User: How can a nanobody grip a site where glycines and prolines, which offer little but backbone and small nonpolar surfaces, lie beside polar glutamines? The target is the HTH LytTR-type domain-containing protein from Sporanaerobium hydrogeniformans, possibly just one domain of it.

Target sequence: MTTKNKQLQVAVSRILYADYQDRCVCIHLKDCTVPVSGSFATLCGLLGPYPQFQPCFKGVLVNLKEVRELGGDSLVLKNGERLPVSRRLQRQVQQQRLSLAEGSLRGEWL

Starting nanobody: QVQLVESGGGLVQPGRSLRLSCAASGYDVSVYSMAWYRQAPGKQRELVASIYNWGSTTYADSVKGRFTISRDNGKNTVYLQMNSLKPEDTAVYYCNVGFENYWGQGTQVTVSS

Co-folded model of the target and the binder:
């Protein structure tokens, strides 16, 4: 149990975002992309306990700790990649990102 | 200092309902996922229900359709509505933040005739 949880935490820090397109669920890591079996909903369930993950567009779950810039209809990751942000989700994404920044100043870590 | 205070447990007959509350202080329930766990005598603590910061919920198979987790961000409180209670739901129920080591003291739920 403890070893499994530590391994999951390490893998989580490598994730930039996960997406679902054309019936393909993929985890995008800093160094590669990994297709996964199972539903996008299941993947979101595995990542949801970590506050840095946030839905930003239909079928896209982004690691907010990896976001460099957040715009009105897109965001830019620290690696330069651009992801869409839906109008409906933009406010929620911005609020969570600001909340995480406040938590980081208070010394919270994952 | 994070404090989680569970309440709402009790002794009830099978088929009845209870609503558990978890009041949080020093911690923002809108930022972190929240979860309810339970532990019956002689068993390991098990995840019952979760609610993520974006509002989606999950449930253990044994409680799907009977239990509902919800959150009131304005009151910084998470709830577990437990319907159609069964004797096997007898346990101490704990709320937890983000699957971390912040736990309340728990609230006892006993379902028996």

Reply: In general, rings and other nonpolar side chains can lie against glycine and proline, while glutamines and exposed backbone invite hydrogen bonds. All structures and binding outcomes here are computed predictions, not measurements. Numbering is sequential along each chain, without an antibody scheme, and residues belong to the binder unless marked as the target's.

At the start, V31 in CDR1 touches target S99 and hydrogen-bonds through its backbone to target Q96, while Y32 meets target P51 and bonds to target E108. In CDR2, Y52 covers target G45 and G48 and bonds to the former's backbone, N53 rests on target Q96, and W54 lies against target G48, P55 and L61. F99 in CDR3 touches target P49.

User: What do F99M and Y102H do in the first round?

Reply: Together they are predicted to boost binding, and both carry forward. Where F99 touches only target P49, M99 also reaches target Y50 and P51, perhaps because a flexible chain follows that surface more closely. Position 102, also in CDR3, has no lasting contact either way, but neither substitution is tested alone.

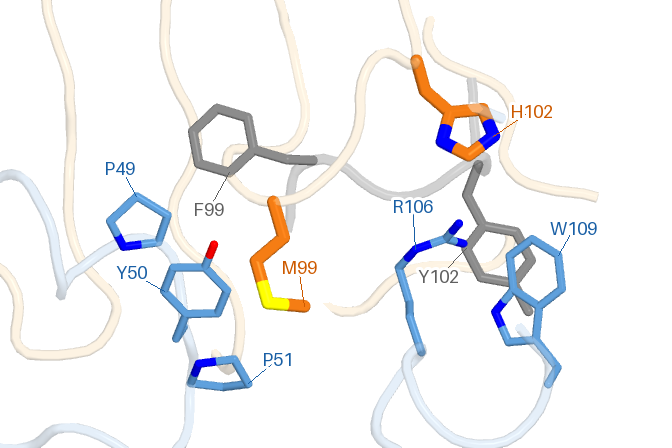
F99M and Y102H with target P49, Y50 and P51, showing old side chains in gray, new ones in orange and target residues in blue. The close-ups each come from a single predicted structure, whose polar contacts are dashed; a bond that most other predictions lack is treated as absent in the text.

User: What about G26T with N53S?

Reply: Predicted binding is essentially unchanged, so neither is kept. Position 26 in CDR1 loses a faint touch on target R106, and S53 trades contact with target Q96 for a hydrogen bond to target Q54. The binder shifts, gaining contact between V31 and target S99 but losing a bond from the W54 backbone to target Q92. These changes may cancel out.

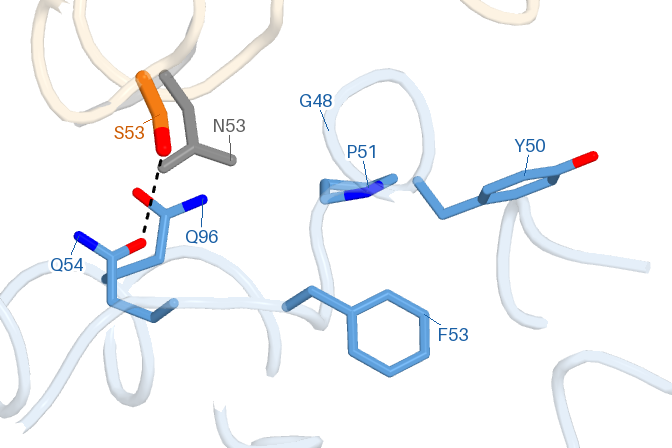
N53S with target Q54 and Q96.

User: And Y27F in CDR1?

Reply: This substitution is predicted to boost binding and is retained. Neither ring holds steady contact with the target, but framework V2 and CDR3's V97 now reach target W109. Removing the hydroxyl may act indirectly, by changing how the loops settle.

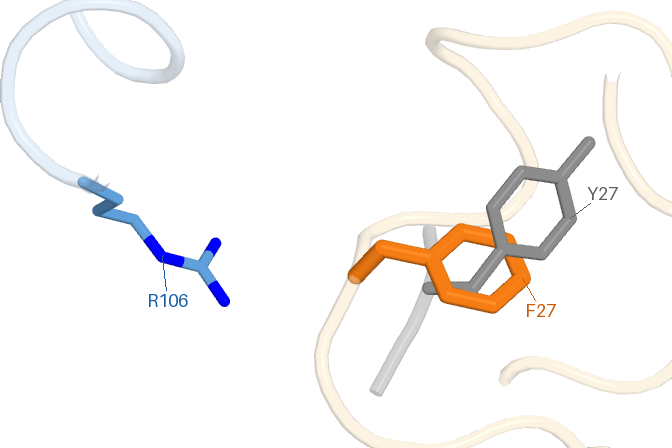
Y27F with target R106.

User: How does F27E fare with N53K?

Reply: The pair is predicted to diminish binding sharply and is dropped. Beforehand, F27 has no lasting target contact and N53 rests on target Q96. Afterward, the binder cannot be placed reliably, so contacts cannot show which new charge matters.

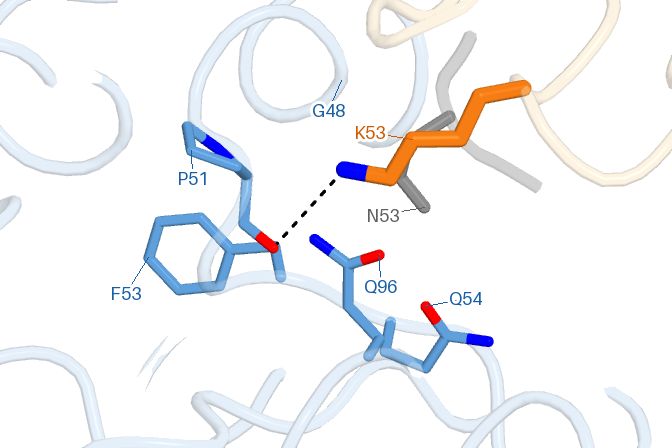
N53K with target F53, Q54 and Q96.

User: What happens with V97F?

Reply: It is predicted to diminish binding, so valine stays. Both position 97 and V2 lose their contact with target W109, although S33 gains a hydrogen bond to the backbone of target G48. The larger ring may not fit where valine does.

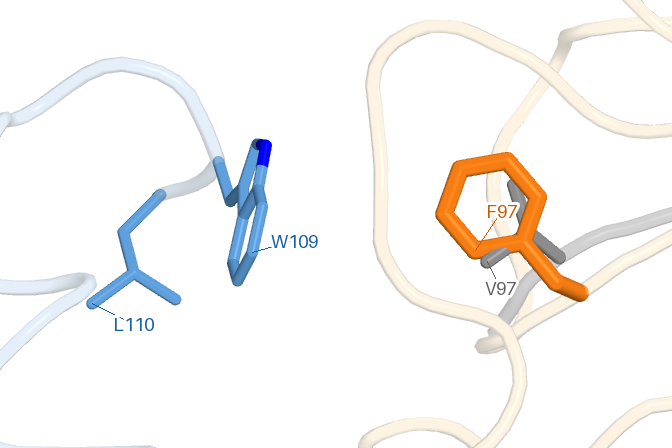
V97F with target W109 and L110.

User: What does V31P do?

Reply: Proline is predicted to diminish binding greatly and is discarded. The backbone bond to target Q96 and contact with target S99 survive, while Y52 and N53 gain hydrogen bonds to target G45 and Q54, respectively. The contacts do not explain the loss, though proline's rigid backbone might strain CDR1.

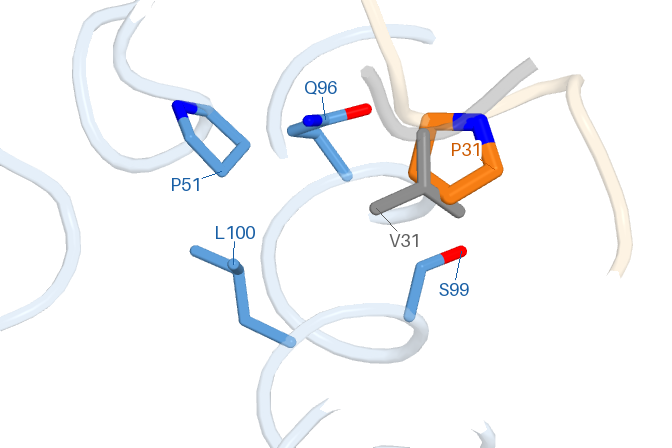
V31P with target Q96 and S99.

User: And Y52F?

Reply: Removing this hydroxyl is predicted to diminish binding, so tyrosine stays. The ring still covers target G45 and G48 and adds target P49, but V2 loses target W109. That distant loss may contribute, as the local contacts offer no clear reason.

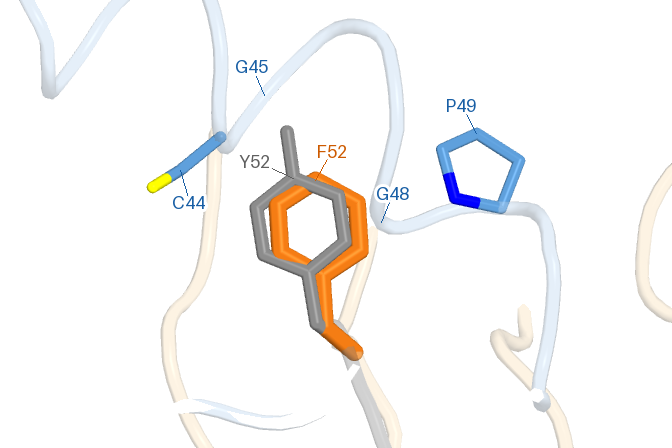
Y52F with target G45, G48 and P49.

User: What comes of V31Q with W54L?

Reply: They are predicted to diminish binding severely, and neither is kept. No dependable bound arrangement emerges. In the best design so far, V31 meets target Q96 and S99, while W54 spans target G48, Q54, P55 and L61 and bonds through its backbone to target Q92. Leucine may be too small for that span, but Q31 could also be responsible.

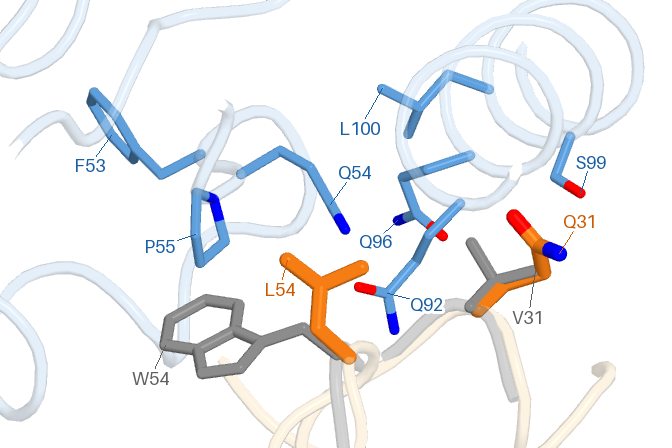
W54L and V31Q laid onto the earlier design's pose, with target Q54, P55, Q96 and S99.

User: How about V31W with S33Y, both in CDR1?

Reply: This round is predicted to diminish binding greatly, leaving the design as it is. W31 keeps valine's contacts, adds a hydrogen bond to target S99 and reaches target E102. Y33 settles on target P49, which serine only grazes, and Y52 gains contacts with target G45 and P49. These additions do not explain the loss, and they show that more contacts need not mean a better design.

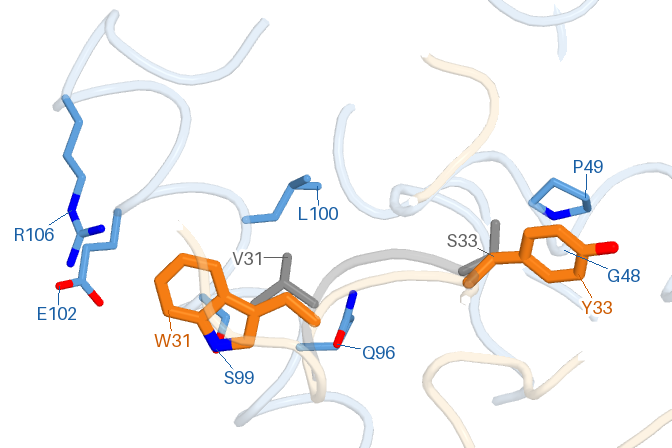
V31W and S33Y with target P49, Q96, S99 and E102.

User: What does N53K do by itself?

Reply: Lysine alone is predicted to diminish binding sharply and is rejected. A complex with N53 against target Q96 gives way to one with no reliable placement. Lysine's length or charge may suit this spot poorly. It could account for the earlier result with F27E, whose own effect remains unknown.

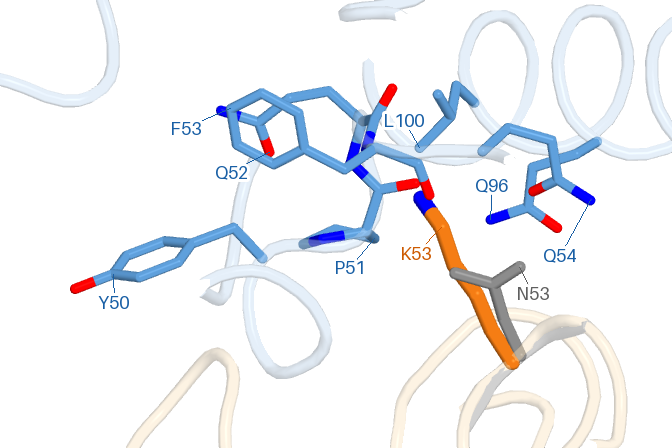
N53K laid onto the earlier design's pose, with target F53, Q54 and Q96.

User: And N53G with W54F?

Reply: The combination is predicted to diminish binding severely and is set aside. The binder has no trustworthy position, so new contacts cannot be read. Glycine removes the side chain that meets target Q96, and phenylalanine offers less surface for target P55 and L61. Either could unsettle CDR2.

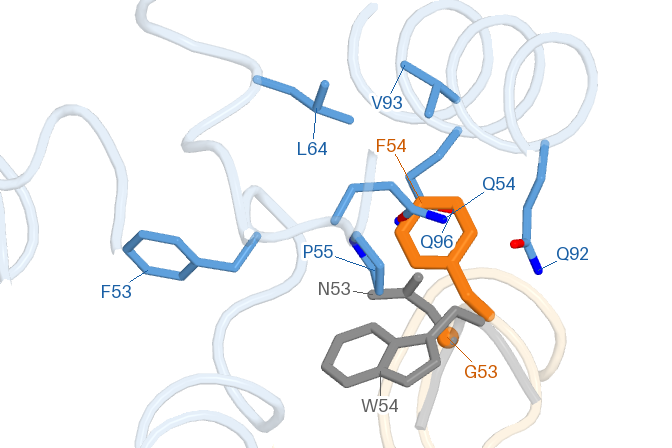
W54F and N53G laid onto the earlier design's pose, with target Q54, P55 and Q96.

User: What about Y52F with N53H?

Reply: This pair is predicted to boost binding, and both join the best design so far. H53 keeps asparagine's contact with target Q96, touches target Q54, and hydrogen-bonds to target Q96 and the backbone of target F53. F52 adds target P49, while V97 loses target W109. Since Y52F alone does worse on the same background, histidine makes the difference, plausibly because its compact ring both packs and forms hydrogen bonds.

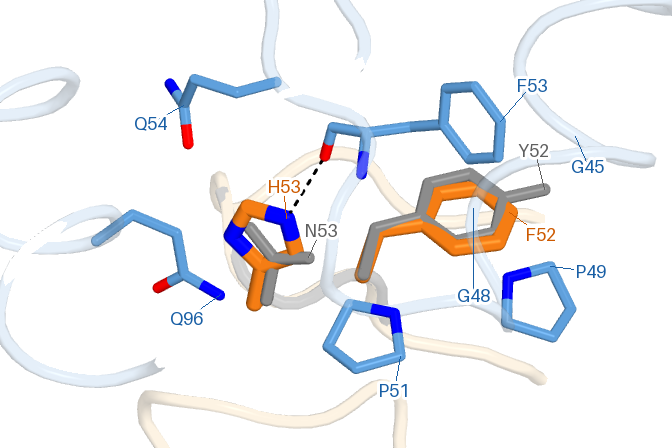
N53H and Y52F with target P49, F53, Q54 and Q96.

User: How does S33Y do on that design?

Reply: It is predicted to boost binding and carries forward. Serine only brushes target G48 and P49, whereas tyrosine rests against that proline, a commonly favorable pairing of rings. This casts suspicion on V31W in the earlier pair, although the backgrounds differ.

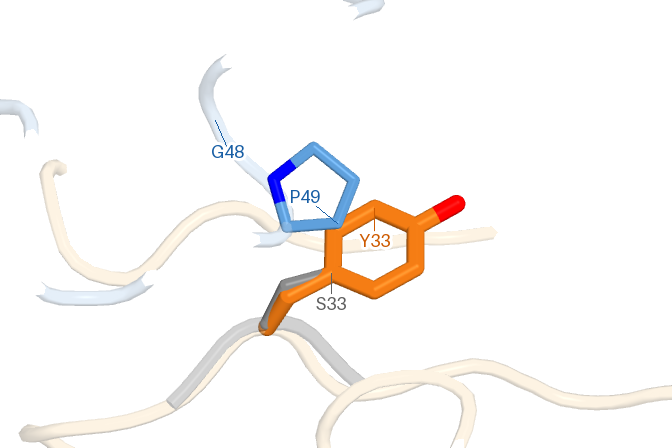
S33Y with target G48 and P49.

User: What follows from Y32G with E100A?

Reply: Together they are predicted to diminish binding greatly, so both are dropped. G32 loses tyrosine's contact with target P51. In CDR3, E100 lies against target L110, but alanine only skims target E108 and L110. The binder shifts, bringing F52 onto target P49. Lost packing at either position may be the cause.

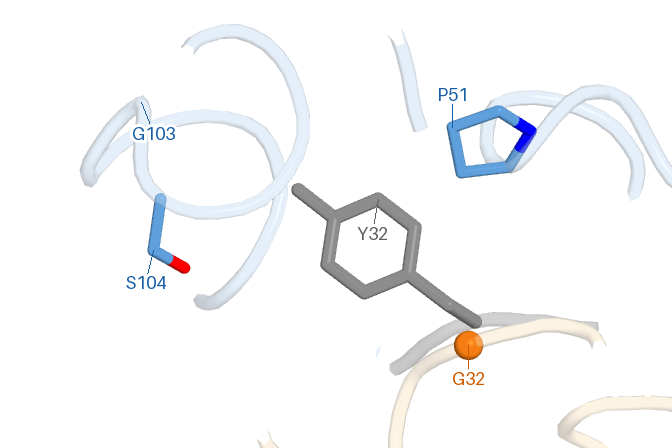
Y32G with target P51, G103 and S104.

User: And S30L in CDR1?

Reply: It is predicted to leave binding about level and is not adopted. Leucine, like serine, hardly reaches target Q96, so its extra nonpolar surface probably finds little to cover.

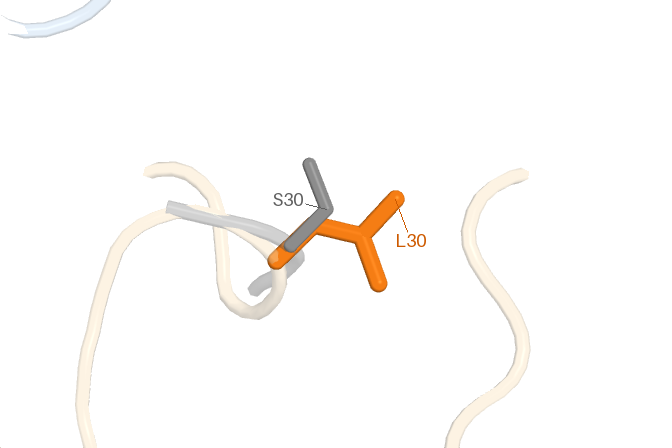
S30L, with no target residue close enough to be drawn.

User: What do W54F and M99L do?

Reply: They are predicted to diminish binding sharply, and neither stays. The binder moves, and position 54 leaves target G48, P55 and L61 for target Q95, Q96, S99 and L105. L99 keeps target P49 and adds target Y50 and G107, while V31 and Y32 abandon their partners for target R106. Tryptophan may help set the binder's orientation, though this round cannot separate the substitutions.

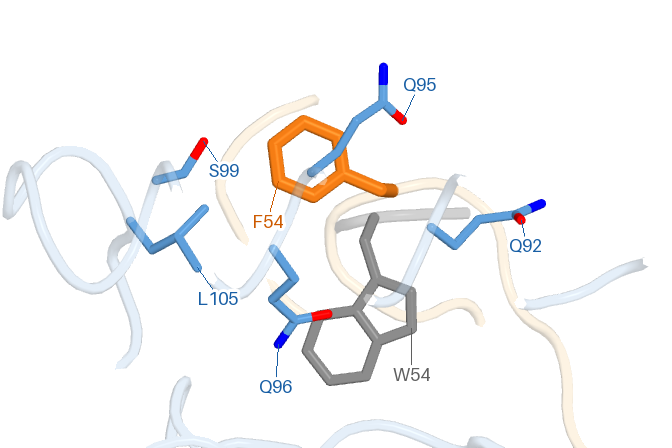
W54F with target Q95, Q96, S99 and L105, the old binder laid onto the new pose.

User: How about H53Q with G98I?

Reply: These are predicted to diminish binding greatly and are discarded. Q53 keeps contact with target F53 and Q96 and adds a bond to the backbone of target G48, but lacks histidine's current contacts with target P51 and Q54. In CDR3, I98 loses glycine's light touch on target P49. M99 and E100 also come away from target P49 and L110, although W54 gains target Q54. Added bulk may displace CDR3, or the missing ring may matter.

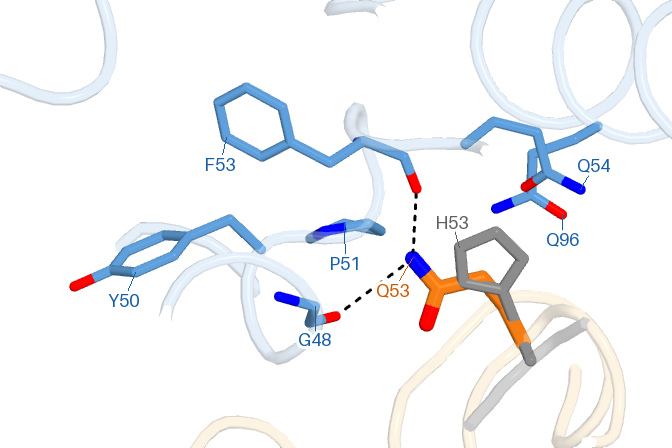
H53Q with target G48, P51, F53, Q54 and Q96.

User: And F52E with G98S?

Reply: The pair is predicted to diminish binding severely and is not kept. F52 covers target G45 and G48, whereas E52 merely grazes them and target C44. S98, like glycine, scarcely meets target P49. The binder shifts and E100 loses target L110. A carboxylate probably replaces a flat ring poorly here, though serine may also alter CDR3.

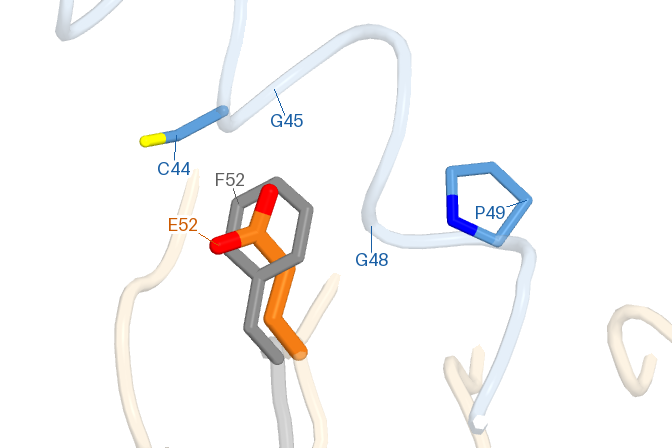
F52E with target C44, G45 and G48.

User: What does S30Y do?

Reply: Predicted binding stays much the same, so serine remains. Either side chain only brushes target Q96, and E100 loses target L110 without evident cost. As with leucine, position 30 appears peripheral.

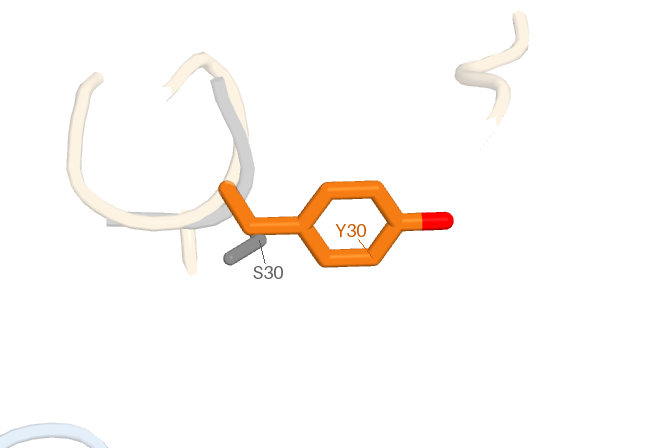
S30Y, with no target residue near enough to be drawn.

User: Which design comes out best overall?

Reply: The one carrying Y27F, S33Y, Y52F, N53H, F99M and Y102H. Together these are predicted to boost binding greatly over the start, with a confidently modelled interface.

Final nanobody: QVQLVESGGGLVQPGRSLRLSCAASGFDVSVYYMAWYRQAPGKQRELVASIFHWGSTTYADSVKGRFTISRDNGKNTVYLQMNSLKPEDTAVYYCNVGMENHWGQGTQVTVSS

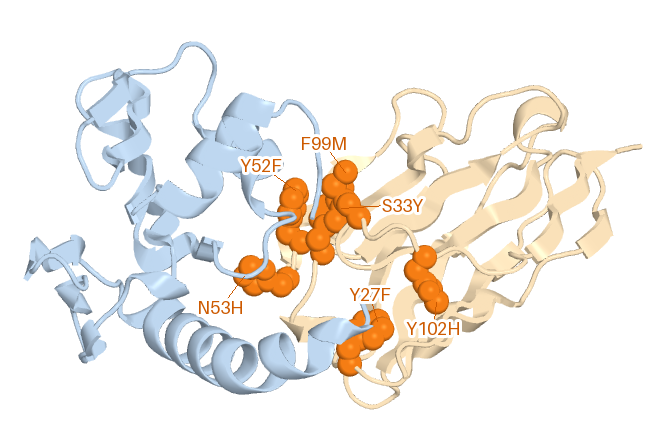
The whole final complex, with the target pale blue, the binder pale orange and side chains that differ from the start as orange spheres.

User: So what does this target want from a binder?

Reply: The predictions favor aromatic and other nonpolar side chains over its glycines and prolines. Y32 meets target P51, Y33 and M99 meet target P49, F52 covers target G45 and G48, and W54 spans target G48, P55 and L61. Of these, only Y33 shows a benefit by itself, and F52 comes out ahead only alongside H53. At position 53 they favor histidine, a compact polar ring that touches target P51 and Q96 and hydrogen-bonds to target Q54 and the backbone of target F53. They also favor valine at 31, against target Q96 and S99, and phenylalanine at 27, apparently for indirect support. V2 and E100 add contact with target L110, while enlarging position 30 brings no gain.

The predictions argue against lysine at 53, proline at 31 and phenylalanine at 97. With less certainty, because the evidence comes from paired substitutions, they also disfavor shrinking W54 or Y32, putting tryptophan at 31 or glutamate at 52, and replacing G98.